Scientist: The surface to be covered is a mostly helical patch, with adjoining loops, on a DUF452 family protein from Pasteurellaceae.

The target sequence is MKYIWHRRQQPDLLVYFAGWGTPPSVIAHLGLPDGYDVLICYDYRDVALAFDFAPYRNIRVVAWSLGVWVAERVLGGHSLLSATAINGTANPCNAQYGIPPAIFTATLAGLTPHSRQKFERRMCGKGLSDYQQRQDQRRFDELHAELTALFHAICNDTRTDLLAWTHAVIGTQDKIFPAQNQHAYWANRCAVRTLEGEHYLLPAFSRWDELWT

The starting 65-residue minibinder is SEDRPLTEDEKRELFADLLEEYLAKVGVSQERKLKILEASEKIISIINLTAADFRAMFKKIMGLN

The predicted pose of the binder on its target:
């Protein structure tokens, strides 16, 4: 995967895993607590992360959407101070616990520049204008290759419970990961926070530390 | 406009509509997810298909009557 490392030589690290095909800048408004560097992970055409975590004292993870599944694969076995899933589960192609498989498969099979816009409307709702004004929009060919790689990786890796999640944030209006499926997945795993919002939930927060407190 | 050959993008979008309708009825097994994606690329690669031809071929591939 690609990453952006905001290096301020702080003792602790916040690792963010982006949703599929999303611009890294969707989190740019989030205030960072003192003592943290930030690692922004995106572009899952390759799920592997070549990053040395050893210099950091404490690690916190925040993952959005399909980034939740990626984070569980990449950081399974790491000692984390917190791990927060936003509008996503670690079983992302599942009728009860994730994106309904009919929708996931059809989205990939029918993915065009035109249907990308339809998907963005479904995930953003009222937040669509804010989302589309981001200057770091991903190229369509990268976005298509990324979802193809994710679909293959998800279908070929059935391992469960690789990461101890501490928090789940569920938007009630999520049309991508239905809120009922997210509740079913997270109910006995970690602390659950439900709020009114769409799949694109990042604008609902102003600071990173809201996501683990 | 169903009497003309579909573009690649039109085939992809029509496949997605037909697939969503089909899978809503029958569900999706883990084994079938990758096979469905492979079948989509094969049917989308076929040139000179009208919308009617594409729908008929979709039914054949999915085992629909």
């Amino acid at each position: 995967m690609k990453y952006i490392w905001h290096r301020r030589q702080q003792p602790d690290l916040l690792v963010y895993f982006a949703g599929w095909g999303t611009p890294p800048s969707v989190i740019a408004h989030l205030g960072l607590p003192d003592g943290y560097d930030v690692l922004i992970c995106y572009d899952y055409r390759d799920v592997a992360l070549a990053f040395d975590f050893a210099p950091y004292r404490n690690i916190r993870v925040v993952a959005w959407s399909l980034g939740v599944w990626v984070a569980e694969r990449v950081l399974g076995g790491h000692s984390l101070l917190s791990a927060t899933a936003i509008n996503g589960t670690a079983n992302p192609c599942n009728a009860q616990y994730g994106i309904p498989p009919a929708i996931f498969t059809a989205t990939l099979a029918g993915l065009t520049p035109h249907s990308r816009q339809k998907f963005e409307r479904r995930m953003c709702g009222k937040g669509l204008s804010d989302y589309q004004q981001r200057q770091d929009q991903r190229r369509f060919d990268e976005l298509h290759a990324e979802l193809t790689a994710l679909f293959h990786a998800i279908c070929n890796d059935t391992r469960t419970d690789l990461l101890a999640w501490t928090h789940a944030v569920i938007g009630t209006q999520d049309k991508i990961f239905p809120a009922q499926n997210q509740h079913a997945y997270w109910a006995n795993r970690c602390a659950v926070r439900t709020l009114e919002g769409e799949h694109y939930l990042l604008p609902a927060f102003s600071r990173w530390d809201e996501l683990w407190t | 406009s169903e009497d003309r050959p579909l573009t690649e993008d039109e085939k992809r979008e029509l496949f997605a509509d037909l697939l969503e309708e089909y899978l809503a009825k029958v569900g999706v097994s883990q084994e079938r997810k990758l096979k469905i994606l492979e079948a989509s690329e094969k049917i989308i690669s076929i040139i000179n298909l009208t919308a009617a031809d594409f729908r008929a071929m979709f039914k054949k591939i999915m085992g629909l009557n």

Colleague: Every structure and binding effect here is predicted, and none is measured.

Scientist: The starting binder has no reliable placement, so its contacts are unknown. Tell me what p.Glu13Pro + p.Lys33Arg, in its helices 1 and 2, does to affinity.

Colleague: Lowers it, by prediction. The placement stays uncertain. Proline may disrupt helix 1, while arginine preserves the charge at 33.

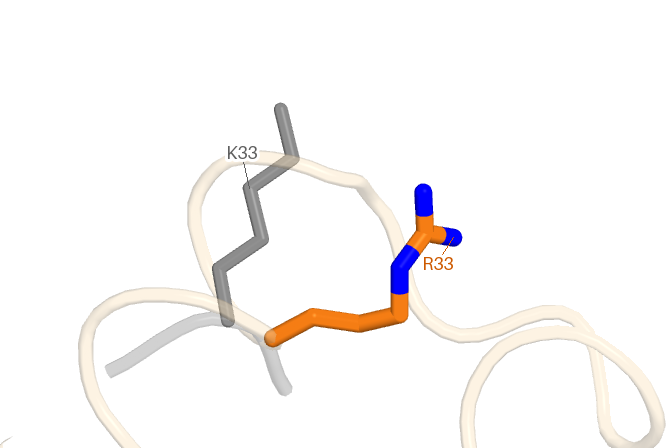
The p.Lys33Arg site, with no target residue near enough to draw; close-ups show old side chains gray, new ones orange and target residues blue. Each close-up shows one of several predicted models, with close polar atoms joined by dashes; the text follows the consensus of the predictions, so the two can differ.

Scientist: Is the starting binder improved by p.Arg12Thr + p.Lys33Gln, in the same helices?

Colleague: It appears not; predicted binding worsens. Both mutations remove positive charge, but there are no dependable contacts to explain the loss.

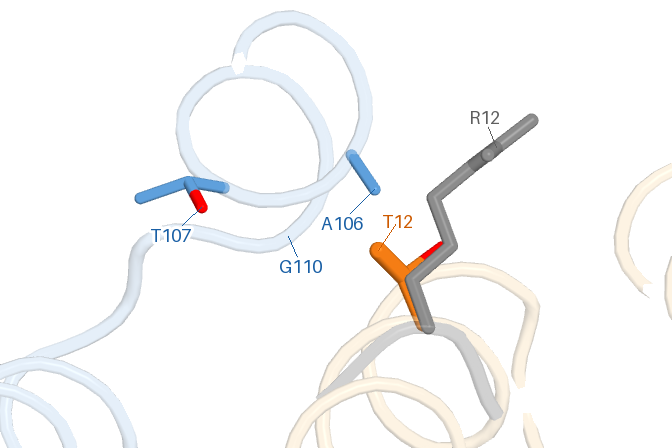
The p.Arg12Thr site, with target Ala106, Thr107 and Gly110.

Scientist: Is p.Glu13His + p.Leu34Val, again in helices 1 and 2, tolerated without loss of affinity?

Colleague: No, computed affinity falls, and the binder still has no clear position. Valine's poor helix-forming tendency may contribute.

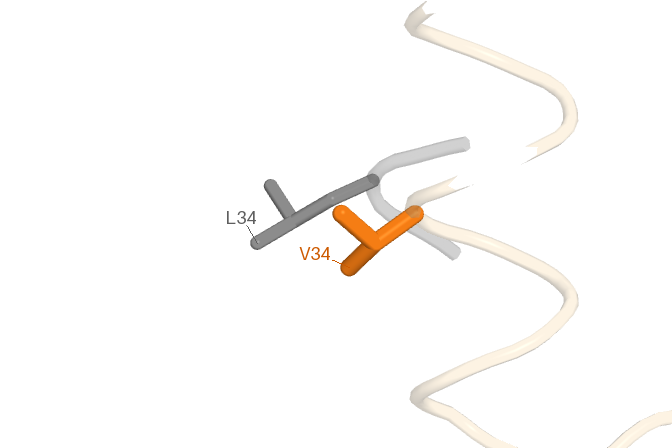
The p.Leu34Val site, with no target residue near enough to draw.

Scientist: What happens to binding with p.Lys33Leu alone?

Colleague: It is predicted to go up, making this the working design. The binder now settles on the patch, with Leu33 against target Thr105 and Phe151. A nonpolar side chain probably suits that methyl group and aromatic ring better than lysine, arginine or glutamine does.

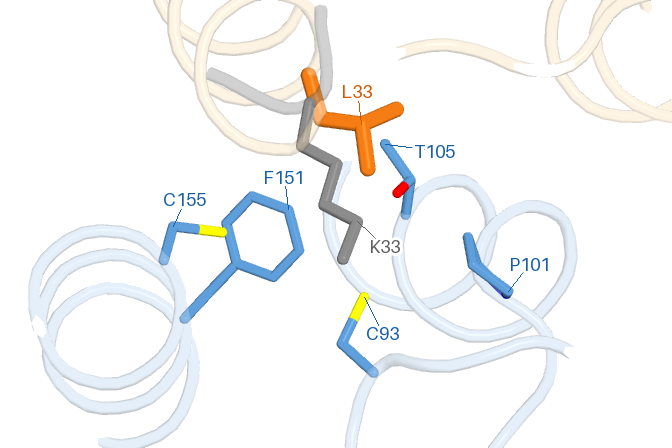
The p.Lys33Leu site, with target Thr105, Phe151 and Cys155.

Scientist: In helix 1, Glu13 hydrogen-bonds to target His114 and Leu19 rests on target Thr105. What's the outcome of p.Glu13Tyr + p.Leu19Val?

Colleague: A reduction in predicted binding. The binder shifts, with Tyr13 grazing target Arg122 and Val19 meeting target Ala102. Its Asp9 gains a salt bridge to target Lys118, but helix 1 loses packing on target Thr112 and Ala109, which may outweigh the gains.

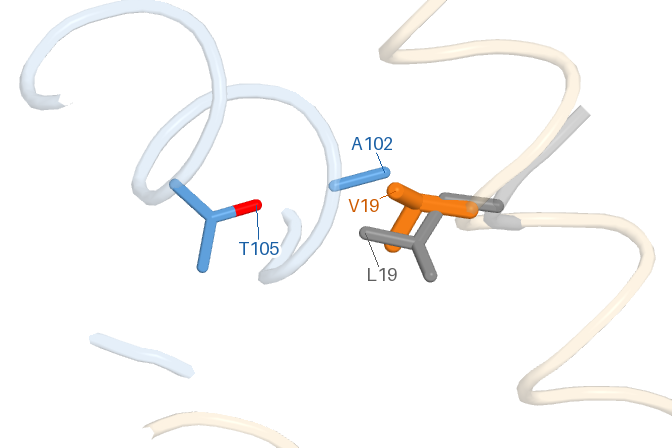
The p.Leu19Val site, with target Ala102 and Thr105.

Scientist: In helix 2, Leu34 touches target Phe151, His152 and Cys155, while Leu37 touches target Thr105, Leu108, Ala109 and Phe151. With p.Leu34Phe + p.Leu37Asn, does the binder become less sticky?

Colleague: Yes, far less in the prediction, and its placement becomes unreliable. Asparagine probably brings an unsatisfied amide into a nonpolar hollow, though phenylalanine could also crowd its neighbors.

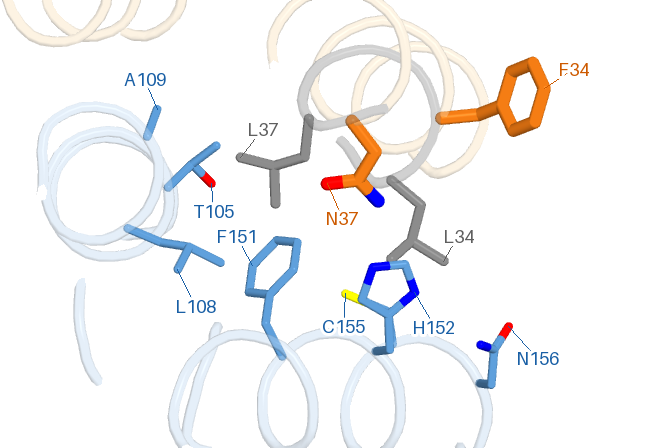
The p.Leu34Phe + p.Leu37Asn sites, with target Leu108, Phe151 and Cys155.

Scientist: Met57, in binder helix 3, makes no lasting target contact. Tell me what p.Met57Glu does to affinity.

Colleague: Leaves it about unchanged, as modelled. Glutamate makes no lasting contact either, presumably because this position lies outside the interface. Met57 stays.

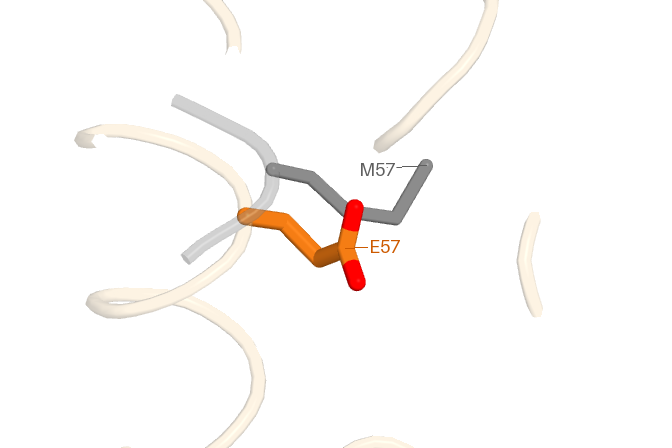
The p.Met57Glu site, with no target residue near enough to draw.

Scientist: In helix 1, Asp9 leans on target Thr112, and Ala16 on target Ala106. Is the binder improved by p.Asp9Asn + p.Ala16Ser?

Colleague: It appears not; computed binding worsens. Both contacts persist, and Ser16 adds a hydrogen bond to the target backbone at Ala106. That bond may not repay stripping water from the hydroxyl, or the lost charge at 9 may matter.

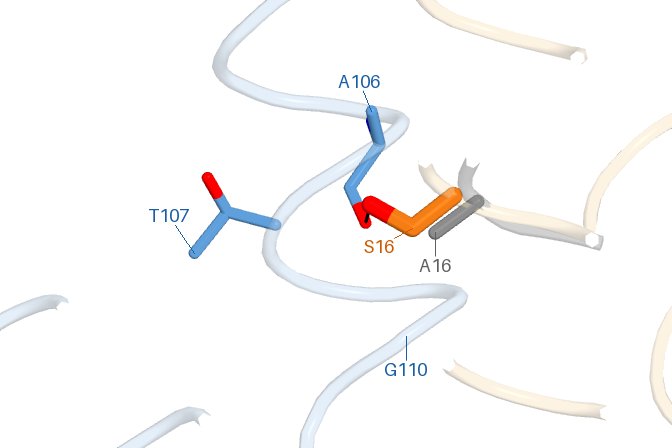
The p.Ala16Ser site, with target Ala106, Thr107 and Gly110.

Scientist: Binder Asp9 touches target Thr112, and Ile44 in helix 2 skims target Ala109. Is p.Asp9Glu + p.Ile44Tyr tolerated?

Colleague: Yes, with predicted affinity essentially unchanged, so neither is kept. Glu9 hydrogen-bonds to target Thr112 and Tyr44 to the target backbone at Ala109. These bonds may merely replace ones made with water.

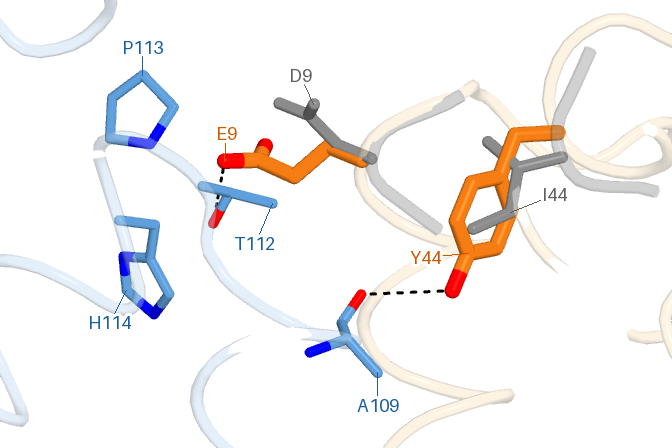
The p.Asp9Glu + p.Ile44Tyr sites, with target Ala109 and Thr112.

Scientist: Binder Leu34 and Leu37 share the surface around target Phe151. What happens with p.Leu34Ile + p.Leu37Ile?

Colleague: Binding is expected to rise, and both join the working design. Ile37 retains target Thr105, Leu108, Ala109 and Phe151, while Ile34 keeps only target Cys155. Isoleucine stays nonpolar and its branching may fit better, but the contacts alone don't explain the gain.

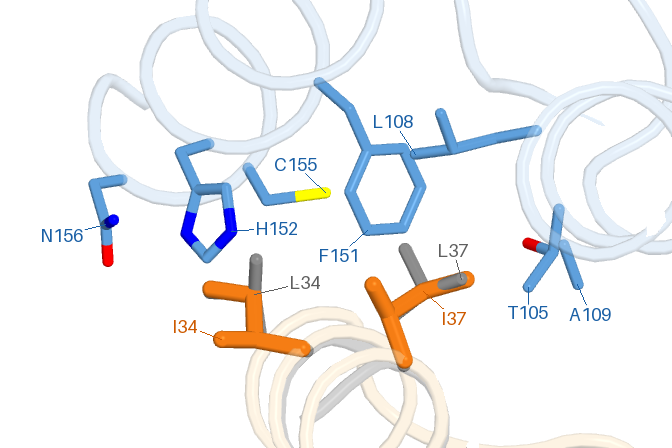
The p.Leu34Ile + p.Leu37Ile sites, with target Thr105, Phe151 and Cys155.

Scientist: In helix 1, Leu23 covers target Ala102 and Thr105, and Asp9 still meets target Thr112. What's the outcome of p.Asp9Ser + p.Leu23Val?

Colleague: A reduction in modelled binding. Ser9 hardly reaches Thr112, Val23 trades Thr105 for target Pro101, and binder Ile37 loses target Ala109. The shorter side chains probably fill the interface less well.

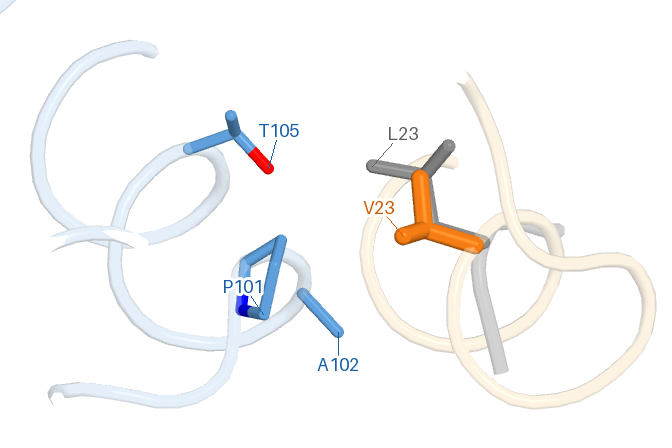
The p.Leu23Val site, with target Pro101, Ala102 and Thr105.

Scientist: Binder Leu19 lies against target Thr105, and Glu41 in helix 2 brushes target His144. Does p.Leu19Lys + p.Glu41Gln make the binder less sticky?

Colleague: Yes, much less by prediction, with no trustworthy placement left. Burying lysine's charge is the likelier cause, though this round doesn't separate the mutations.

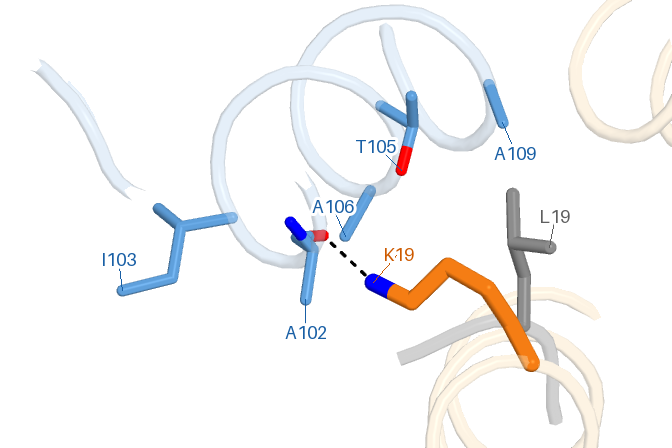
The p.Leu19Lys site, with target Ala102, Thr105 and Ala106.

Scientist: Binder Ala16 touches target Ala106, and Leu23 touches target Ala102 and Thr105. Tell me what p.Ala16Phe + p.Leu23Gln does to affinity.

Colleague: Lowers it sharply, as computed, and the binder's position becomes uncertain. The ring may not fit at 16, and glutamine makes a packing position polar.

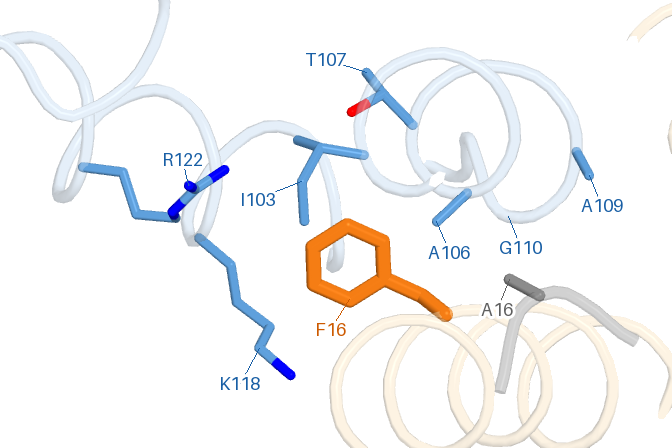
The p.Ala16Phe site, with target Ala106, Ala109 and Gly110.

Scientist: With binder Ala16 still on target Ala106, and Glu38 in helix 2 just reaching target His152, is p.Ala16Trp + p.Glu38His an improvement?

Colleague: It appears not; predicted binding worsens greatly, again without a clear placement. Since Glu38 is peripheral, I suspect tryptophan holds helix 1 off the target.

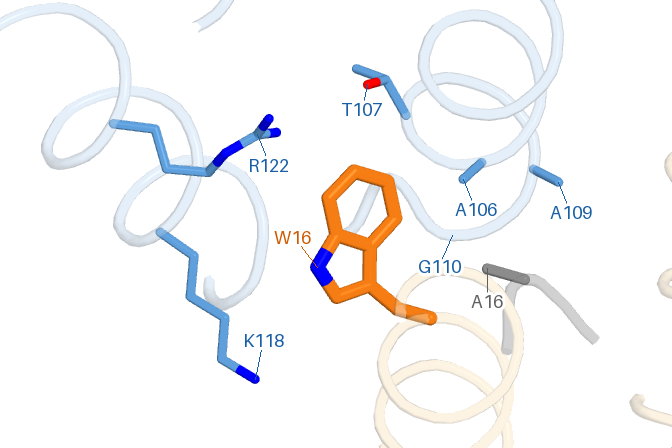
The p.Ala16Trp site, with target Ala106, Ala109 and Gly110.

Scientist: Binder Glu13 hydrogen-bonds to target His114. Gln30, in helix 2, bonds to the target backbone at Cys93 and touches target Cys155. Is p.Glu13Gln + p.Gln30Asn tolerated?

Colleague: Yes, and predicted affinity even improves, so both are kept. Asn30 touches Cys155 and hydrogen-bonds to its backbone, while binder Glu38 settles against target His152. Gln13 has no stable contact, which suggests, without proving, that the shorter amide at 30 supplies the gain.

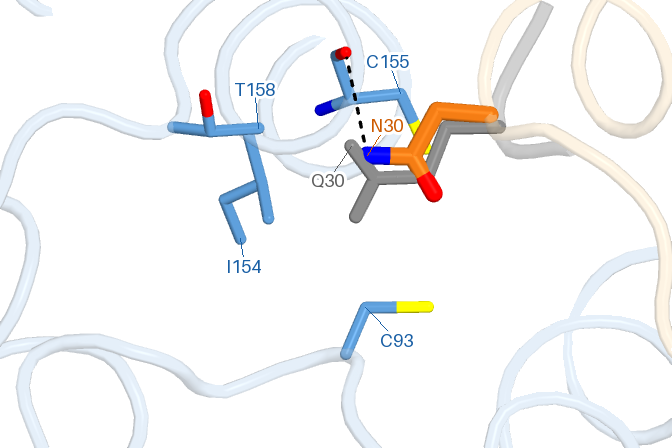
The p.Gln30Asn site, with target Cys93, Cys155 and Thr158.

Scientist: Binder Arg12 lies along target Gly110 and Thr112, and Leu23 along target Ala102 and Thr105. What happens with p.Arg12Leu + p.Leu23Tyr?

Colleague: Binding is expected to drop steeply. Tyr23 hydrogen-bonds to Thr105, but Leu12 keeps only Gly110, and binder Asp9, Phe15 and Ala16 lose their former packing. The large ring may tilt helix 1, or arginine's reach may be missed.

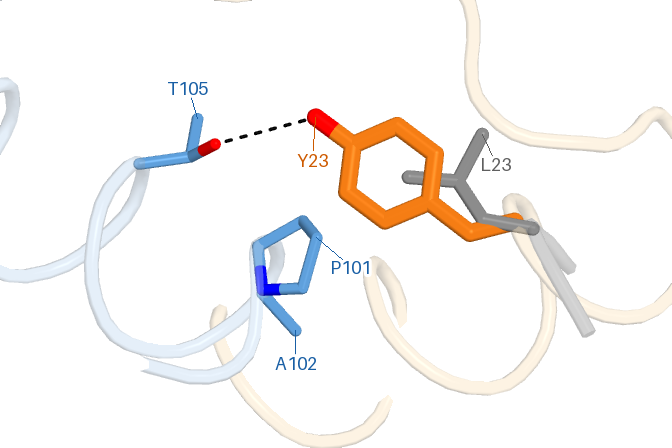
The p.Leu23Tyr site, with target Pro101, Ala102 and Thr105.

Scientist: Binder Leu19 and Leu23 both contact target Thr105. What's the outcome of p.Leu19Ala + p.Leu23Arg?

Colleague: A large predicted reduction, with no dependable placement. Shrinking one leucine and putting a charge in place of the other probably dismantles the nonpolar cover over Thr105.

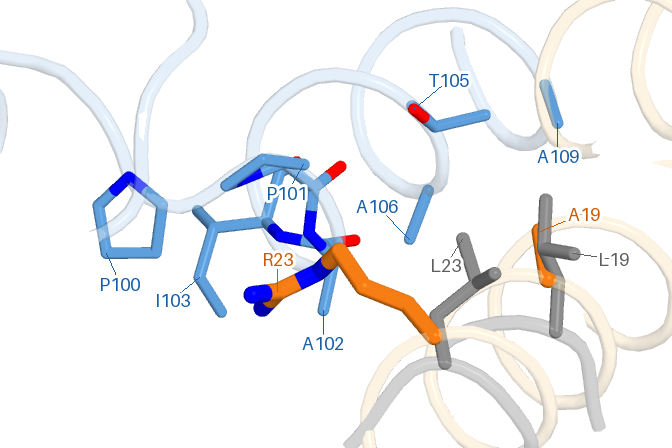
The p.Leu19Ala + p.Leu23Arg sites, with target Ala102, Thr105 and Ala106.

Scientist: Binder Gln13 has no steady partner, and Ala16 sits on target Ala106. With p.Gln13Glu + p.Ala16Gly, does the binder become less sticky?

Colleague: No, it is predicted to become stickier, and both enter the working design. Restored Glu13 hydrogen-bonds to target Thr112 and His114 and touches target Ser115. Gly16 only grazes target Ala106 and Gly110. Some packing disappears, including binder Leu33 against target Phe151. Removing the methyl at 16 may let helix 1 seat Glu13 better, but neither mutation is isolated.

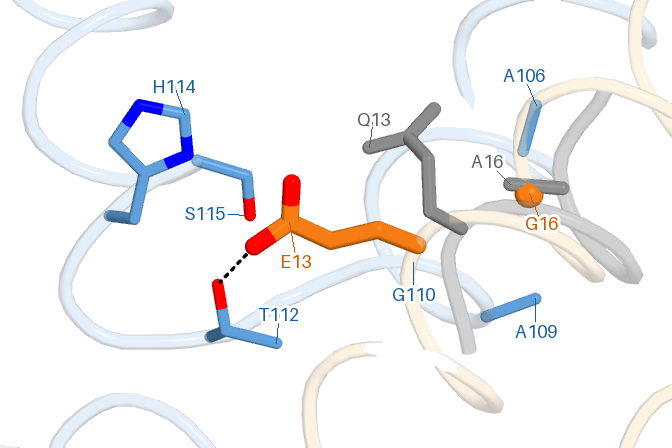
The p.Gln13Glu + p.Ala16Gly sites, with target Ala106, Thr112, His114 and Ser115.

Scientist: Which design is best overall?

Colleague: That one, carrying p.Ala16Gly + p.Gln30Asn + p.Lys33Leu + p.Leu34Ile + p.Leu37Ile. Its predicted binding is far better than the start's, and its interface is confidently modelled.

Its sequence is SEDRPLTEDEKRELFGDLLEEYLAKVGVSNERLIKIIEASEKIISIINLTAADFRAMFKKIMGLN

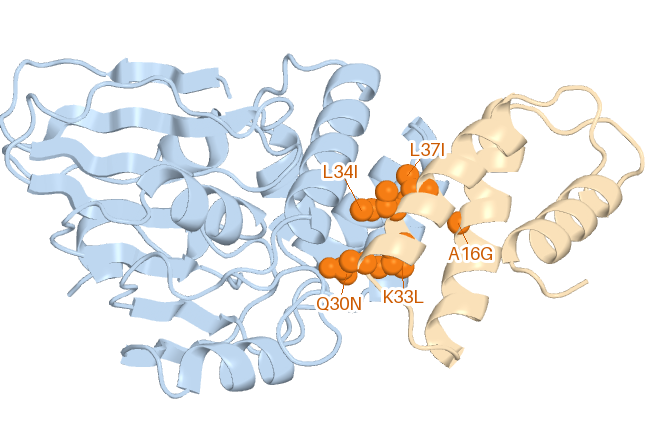
The final complex, with the target pale blue, the binder pale orange and side chains differing from the start as orange spheres.

Scientist: What does this target want from a binder?

Colleague: The predictions favor a core of medium-sized aliphatic side chains. Binder Leu19, Leu23, Leu33 and Ile37 surround target Thr105, with Ile37 also reaching target Leu108, Ala109 and Phe151. Alongside, binder Phe15 covers target Ala109, and Ile34 meets target Cys155. Among the gains, only Leu33 is tested alone, so the other preferences are inferred from pairs.

They also favor a tiny residue at binder position 16 and polar edges: binder Asp9, Arg12 and Glu13 around target Thr112, and a short amide at 30 bonding to the target backbone. They disfavor bulk at 16, shortened side chains at 19 and 23, and polar or charged ones at 19, 23 and 37. An extra hydrogen bond is no guarantee of better predicted binding, especially when it costs packing.